Side-chain swaps in a nanobody against a plant dehydratase

The target was 4a-hydroxytetrahydrobiopterin dehydratase from a flowering plant: MTEESANELISKVDGWTLVNEGGTSKIKRSWKVKSFTKGLEMFQLIADIAEAEGHHPDLHLVGWNNVTVEIWTHAAGGLTENDFILAAKINDLDLHHLLRKKVTA

The starting binder was a nanobody of 119 residues: QLQLVESGGGLVQPGGSLRLSCEASGFLLSNNANGWYRQAPGKQRELVALITLKGVTFYADSVKGRFTISRDNAKNTVYLQMNSLRPEDTAIYYCAAEGPYRYPGIIYWGKGTPVTVSS

Co-folded model of the target and the binder:
């Protein structure tokens, strides 16, 4: 996938960022969950989508409540449109009950 | 009880247009991501177009610029406008409602509507 195509697609998926780690282009998004077990609940919801899509992300739960999801395509060695479709479907999830509230002014 | 019913398929000449409709009953399409898939004889079913719950659209490379997915929430209907049709677009087209925030991974399928593009 070209850098130009990736830049166009990333604009379709709010909250996701393009990154390059060790020469591999990925998209990632992070959340702060209410608890460790709420992070696991989030992973189960994401896993259900990933299984139905046949496309699986990397799931990270670090420091008990920091969740990061990374999506890329191993066979392509980088990004494909399926990575962005998965991100868009994850964005459709209603996660508010699992997340820490945003700090508001 | 929950159903998706496609309509609008048929026989069309190359270069022609068709508009497929998919009406849901028993649930609101606005609560789901919606997709159009197609399956040609001897081939696997493939995604043609997707509109997410939040309205983001994706298209297969083979149909970009020719097909447009849209949704009319007031009519509980999703559409696929197919322009500049080619013989390779010949397939059975299926509507899908894909599980959203409460039921991820559950997919509801329509019965399919056949589309034939030939001279």
């Amino acid at each position: 996938m070209t850098e130009e195509s990736a830049n166009e697609l990333i604009s379709k998926v709010d909250g996701w960022t393009l990154v390059n780690e060790g020469g591999t282009s990925k998209i990632k998004r992070s959340w702060k969950v209410k608890s460790f077990t709420k992070g696991l609940e989030m992973f189960q919801l994401i896993a259900d989508i990933a299984e139905a899509e046949g496309h699986h992300p990397d799931l990270h739960l670090v420091g008990w409540n920091n969740v990061t999801v990374e999506i890329w395509t191993h066979a392509a060695g980088g990004l494909t449109e399926n990575d962005f479709i998965l991100a868009a479907k994850i964005n459709d999830l209603d996660l508010h009950h699992l997340l820490r509230k945003k700090v508001t002014a | 009880q929950l159903q998706l019913v496609e309509s609008g398929g048929g026989l069309v000449q190359p270069g022609g247009s068709l508009r497929l409709s998919c009406e849901a009953s028993g649930f609101l399409l606005s609560n789901n991501a919606n997709g159009w898939y197609r399956q040609a004889p001897g081939k696997q079913r493939e995604l043609v177009a997707l509109i997410t719950l939040k309205g983001v659209t994706f298209y297969a490379d083979s149909v970009k610029g020719r097909f447009t997915i849209s949704r009319d929430n007031a009519k509980n209907t999703v559409y696929l406008q197919m322009n500049s049709l080619r013989p390779e677009d010949t397939a059975i087209y299926y509507c899908a409602a894909e599980g959203p925030y409460r039921y991820p991974g559950i997919i509801y399928w329509g019965k399919g509507t056949p589309v034939t593009v030939s001279s």

The site lay on target helices and mixed nonpolar residues, such as Leu9, Phe84, Ile85 and Ala88, with charged ones, including Lys12, Glu53, Glu81, Lys89 and Asp92. The nanobody reached it mainly through its CDR2 and CDR3 loops. Numbering runs sequentially along each chain, with no antibody scheme applied.

All structures and effects on binding described here were computed, not measured in a laboratory. Each candidate added one swap to the reference, the best design up to that point.

The first candidate, F58I, was predicted to reduce affinity sharply. In CDR2, Phe58 had rested against the target's Leu9, Glu81, Phe84, Ile85 and Ala88, whereas the isoleucine version could not be placed on the target with confidence. Isoleucine is also nonpolar, but its compact, branched shape probably could not cover the patch as a flat ring did.

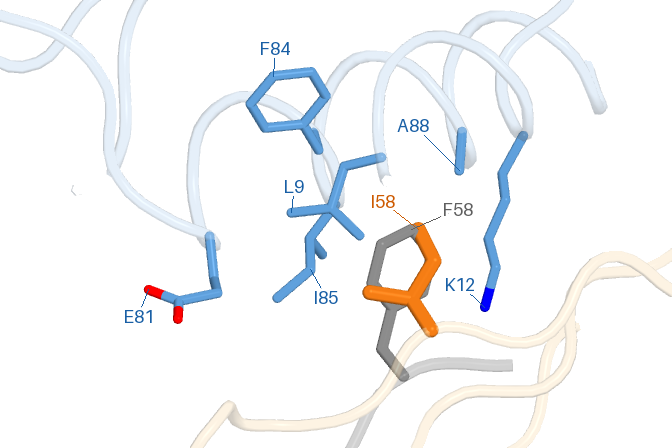
F58I beside target Leu9, Lys12, Glu81, Phe84, Ile85 and Ala88, with the old side chain in gray, the new one in orange and the target's residues in blue. These views use one predicted model apiece and draw its polar contacts as dashes; the discussion ignores those that don't recur across predictions.

The L53H variant was expected to lose affinity. Like the leucine before it, His53 in CDR2 lay against the target's Asp92 and made a backbone hydrogen bond to it, although the binder's Tyr101 lost touch with target Asp94. A polar ring may have suited this spot less well, but the local contacts did not show why.

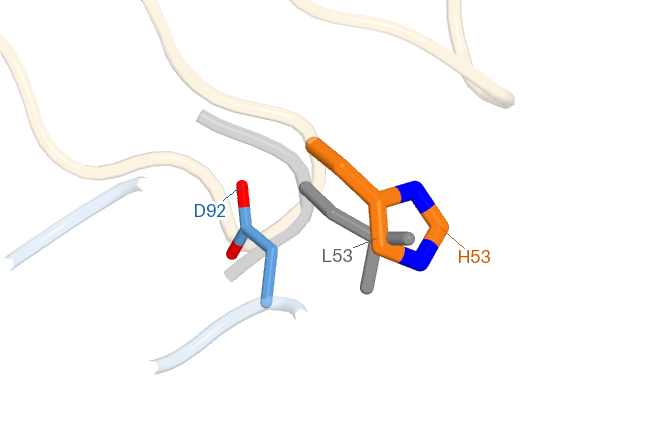
L53H beside the target's Asp92.

With L50F included, the binder was predicted to underperform the reference. The larger CDR2 side chain still met the target's Ile85 and Lys89, and there were new contacts from binder Phe58 to target Lys12 and from binder Pro100 to target Asp92 and Leu93. However, the binder's Lys54 lost its hydrogen bonds to target Asn91 and Asp92, and Phe58 left target Glu81. The added bulk seemed to unsettle the rest of the loop.

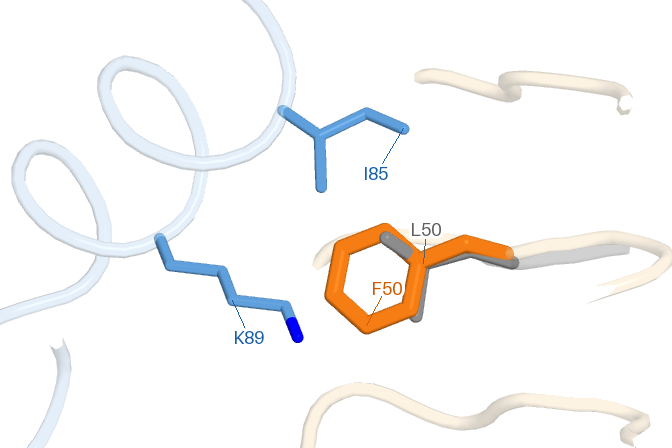
L50F with the target's Ile85 and Lys89.

Taken on its own, L53I appeared to favor binding in the prediction. Ile53 kept both the backbone hydrogen bond and the packing with the target's Asp92, so the contacts offered no explanation. Isoleucine branches closer to the backbone than leucine does, which might have steadied the loop. This candidate became the reference, and the next swaps were made on top of it.

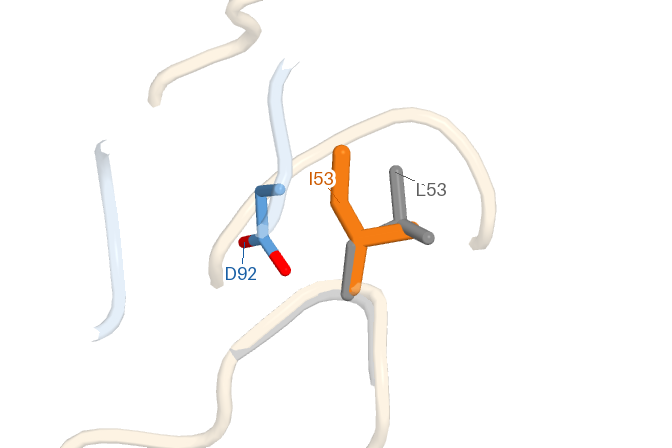
L53I next to the target's Asp92.

L50F, now alongside Ile53, again came out as a weaker predicted binder. Leu50 had touched both Ile85 and Lys89 of the target, but this time the phenylalanine reached only Lys89. A setback in both backgrounds suggested that a rigid ring fitted this space less well than leucine.

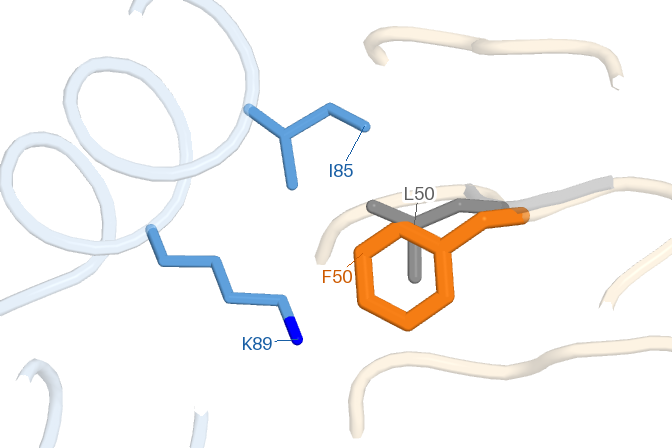
L50F in the Ile53 background, with target Ile85 and Lys89.

When G105L was made in CDR3, predicted binding stayed about level. Gly105 had only grazed the target's Asp48, Ile49 and Ala52, while leucine settled against Ala52. The binder's Lys54 gained packing on target Asp92, and its Tyr101 exchanged target Asp94 for Ile49 and Lys89. There was evidently room for a side chain, but the extra contact brought no clear benefit, and the reference kept its glycine.

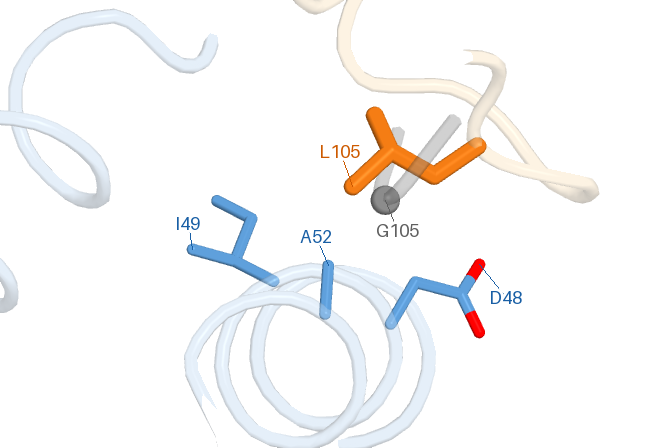
G105L near the target's Asp48, Ile49 and Ala52.

L50A registered as a large drop in computed affinity. With leucine cut back to a methyl group, no reliable binding arrangement emerged. Alanine was presumably too short to reach the target's Ile85 and the hydrocarbon stem of Lys89, leaving a gap where leucine had been.

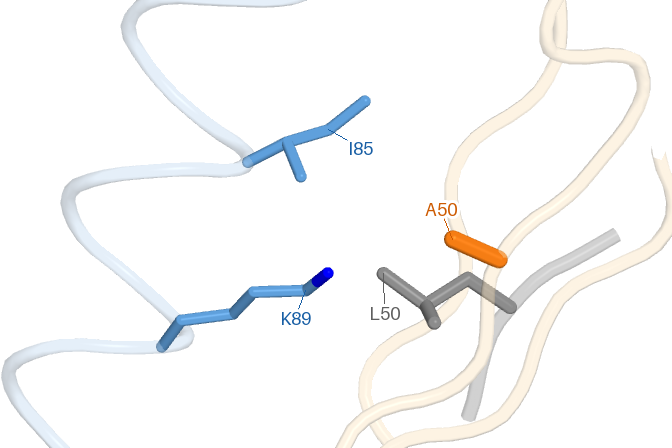
L50A with the target's Ile85 and Lys89.

The V56N variant was predicted to lose a great deal of affinity. Val56 in CDR2 had leaned on the target's Lys12, and asparagine kept that contact while adding a hydrogen bond to the Lys12 backbone. Binder Leu47 and Phe58 also picked up target Ile85 and Lys12, respectively. But binder Leu50 came off Ile85, and binder Lys54 lost both its packing and its hydrogen bond with target Asn91. The new bond apparently could not repay the disruption around it.

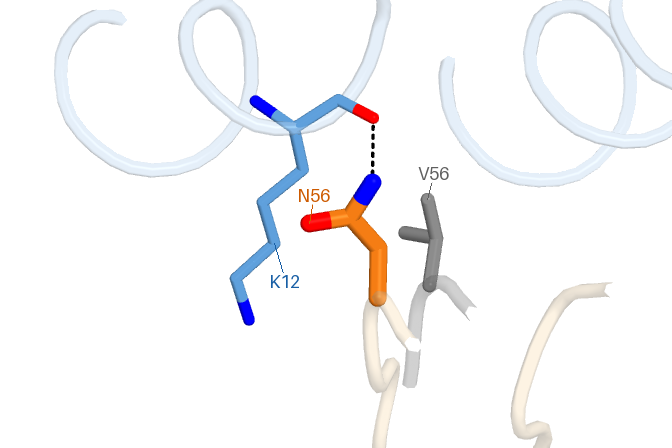
V56N beside the target's Lys12.

Carrying F58L, the binder fell far behind the reference in the prediction. Leucine held on to the target's Phe84 and Ile85 but no longer reached Leu9, Glu81 or Ala88. The binder's Tyr37 gained a hydrogen bond to target Lys89, and its Leu47 replaced Leu50 against Ile85, while its Lys54 loosened its hold on target Asn91 and Asp92. As with isoleucine, being nonpolar did not seem enough without the reach of the ring.

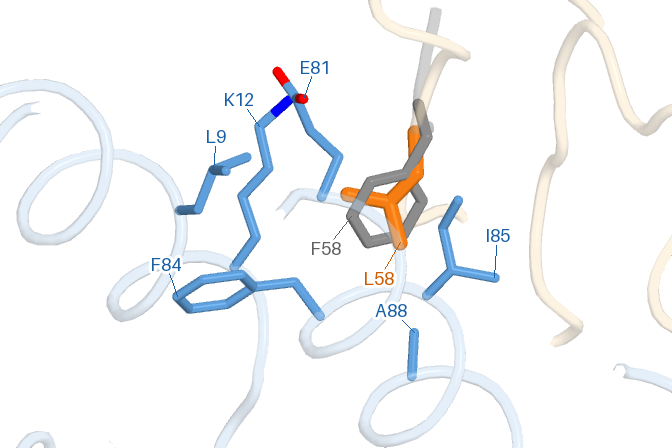
F58L among target Leu9, Lys12, Glu81, Phe84, Ile85 and Ala88.

By itself, V56D strongly disfavored modelled binding. An acid beside the target's Lys12 might look like an easy salt bridge, yet the candidate yielded no trustworthy complex to inspect. Valine had offered that lysine a nonpolar surface, and stripping water from a carboxylate in the same place was probably too costly.

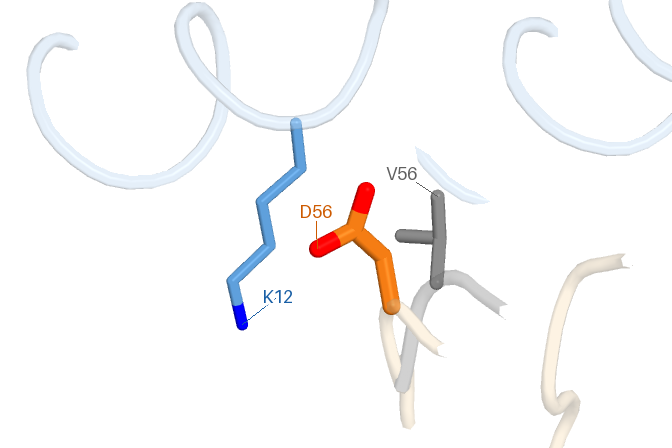
V56D next to the target's Lys12.

E98I made for a much weaker predicted binder. Glu98 in CDR3 had formed a salt bridge with the target's Lys89, while sitting close to the like charge of target Glu53. Isoleucine removed the repulsion along with the bridge and hardly reached Lys89. Binder Leu50 also lost target Ile85, though binder Tyr101 gained target Leu93. The salt bridge seemed to be worth more than the repulsion cost.

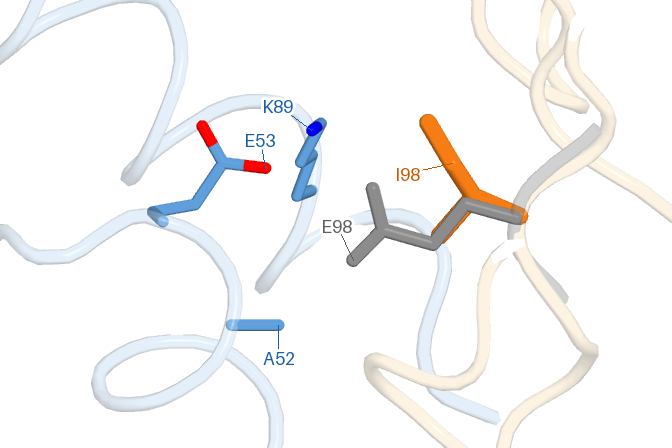
E98I with the target's Ala52, Glu53 and Lys89.

Once L50E was made, predicted binding went down steeply. Glutamate could in principle have paired with the target's Lys89, but no dependable pose was found. The swap put a charge where leucine had covered the target's nonpolar Ile85. Together with the alanine and phenylalanine results, this pointed to a need for a medium-sized hydrophobic side chain.

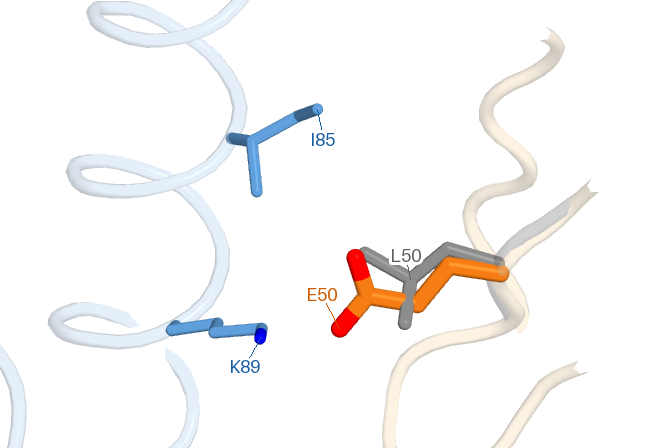
L50E laid onto the earlier design's pose, with target Ile85 and Lys89.

V56T was computed to reduce affinity. Threonine has nearly the shape of valine and still rested on the target's Lys12, and the only contact lost was between binder Tyr101 and target Asp94. Trading a methyl for a hydroxyl hurt less than asparagine or aspartate had, which fitted a position that valued both valine's shape and its nonpolar surface.

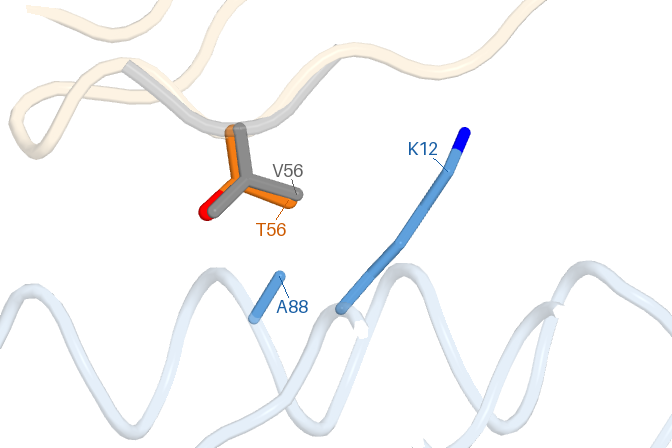
V56T near the target's Lys12 and Ala88.

The F58Y variant was expected to give up much of its affinity. Tyrosine adds only a hydroxyl to the ring, yet the binder could no longer be positioned with any certainty. The patch around the target's Leu9, Phe84, Ile85 and Ala88 may have offered neither room nor a hydrogen-bond partner for that group.

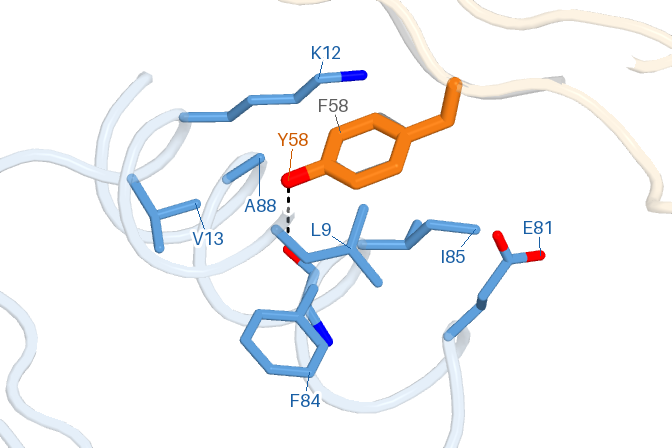
F58Y among target Leu9, Lys12, Val13, Glu81, Phe84, Ile85 and Ala88.

With E98R in place, the binder was predicted to trail the reference. Arginine gave up the salt bridge to the target's Lys89 and formed none with Glu53, merely brushing Ala52. Binder Lys54 gained packing on target Asp92, and binder Tyr101 lost target Asp94. The setback was milder than with isoleucine, but both results suggested that the acid at position 98 mattered.

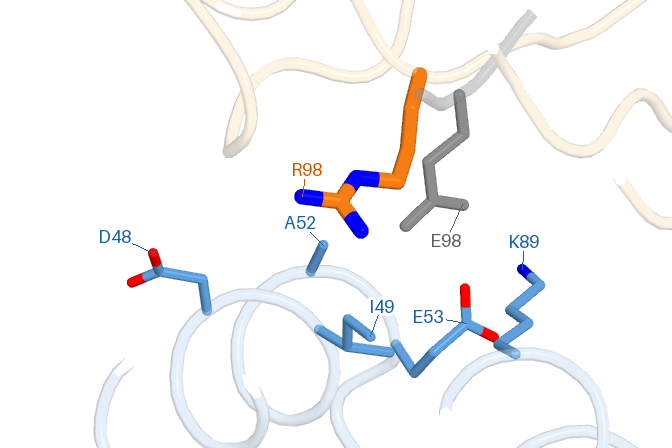
E98R with target Asp48, Ile49, Ala52, Glu53 and Lys89.

As a single swap, G105K favored predicted binding. Where glycine had scarcely met the target, lysine lay against Ala52 and formed a salt bridge with Glu53, despite the like charge of target Lys89 nearby. The pose shifted, and binder Lys54, Val56 and Tyr101 gained packing on target Asp92, Ala88 and Ile49, respectively. Binder Leu50 left Lys89, and Tyr101 left target Asp94. Since leucine had also reached Ala52 without a clear gain, the charge pair was the likelier cause, perhaps helped by the shift. This candidate became the reference.

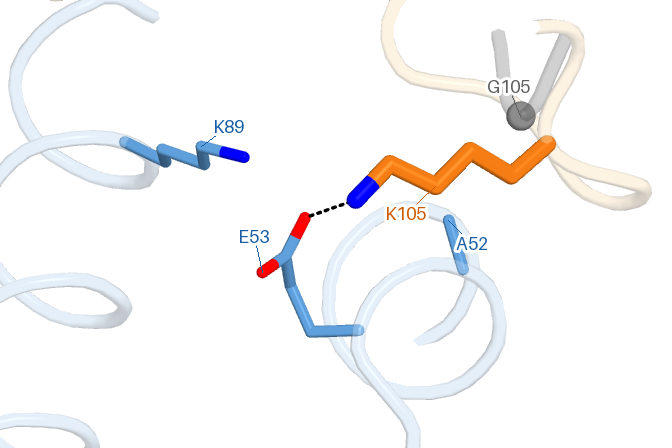
G105K with the old binder laid onto the new pose, beside target Ala52, Glu53 and Lys89.

The best design overall carried L53I and G105K. It was predicted to bind far better than the starting nanobody, and its interface was modelled with confidence.

Its sequence was: QLQLVESGGGLVQPGGSLRLSCEASGFLLSNNANGWYRQAPGKQRELVALITIKGVTFYADSVKGRFTISRDNAKNTVYLQMNSLRPEDTAIYYCAAEGPYRYPKIIYWGKGTPVTVSS

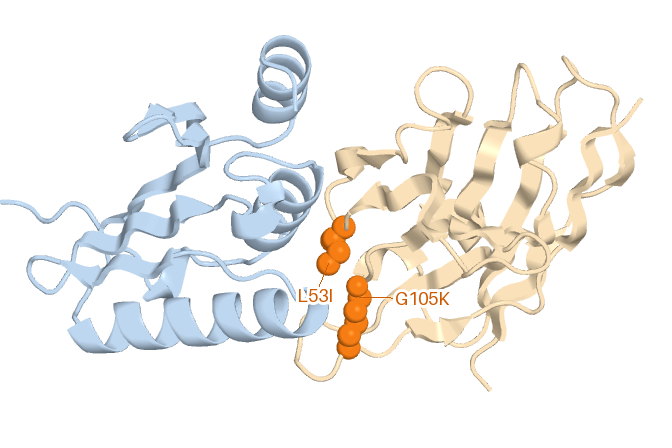
The whole final complex, with the target in pale blue, the binder in pale orange and the side chains from L53I and G105K as orange spheres.

Against this target, the predictions favored a closely fitted, nonpolar CDR2. That meant Phe58 over the target's Leu9, Phe84, Ile85 and Ala88, a medium-sized Leu50 on Ile85, and Val56 against Lys12 and Ala88. Isoleucine did best of the residues tried at binder position 53, beside target Asp92. Hydrogen bonds involving the backbone tied binder Ile53, Lys54 and Thr57 to the target around Asn91, Asp92 and Lys12.

In CDR3, the predictions favored complementary charges, with binder Glu98 facing target Lys89 and binder Lys105 facing target Glu53. The binder's Tyr101 and Tyr103 added contacts in the final model but were never varied. The swaps to avoid were aliphatic or hydroxylated replacements for Phe58, a tiny, aromatic or acidic residue at position 50, polar groups at position 56, and removal of the acid at position 98.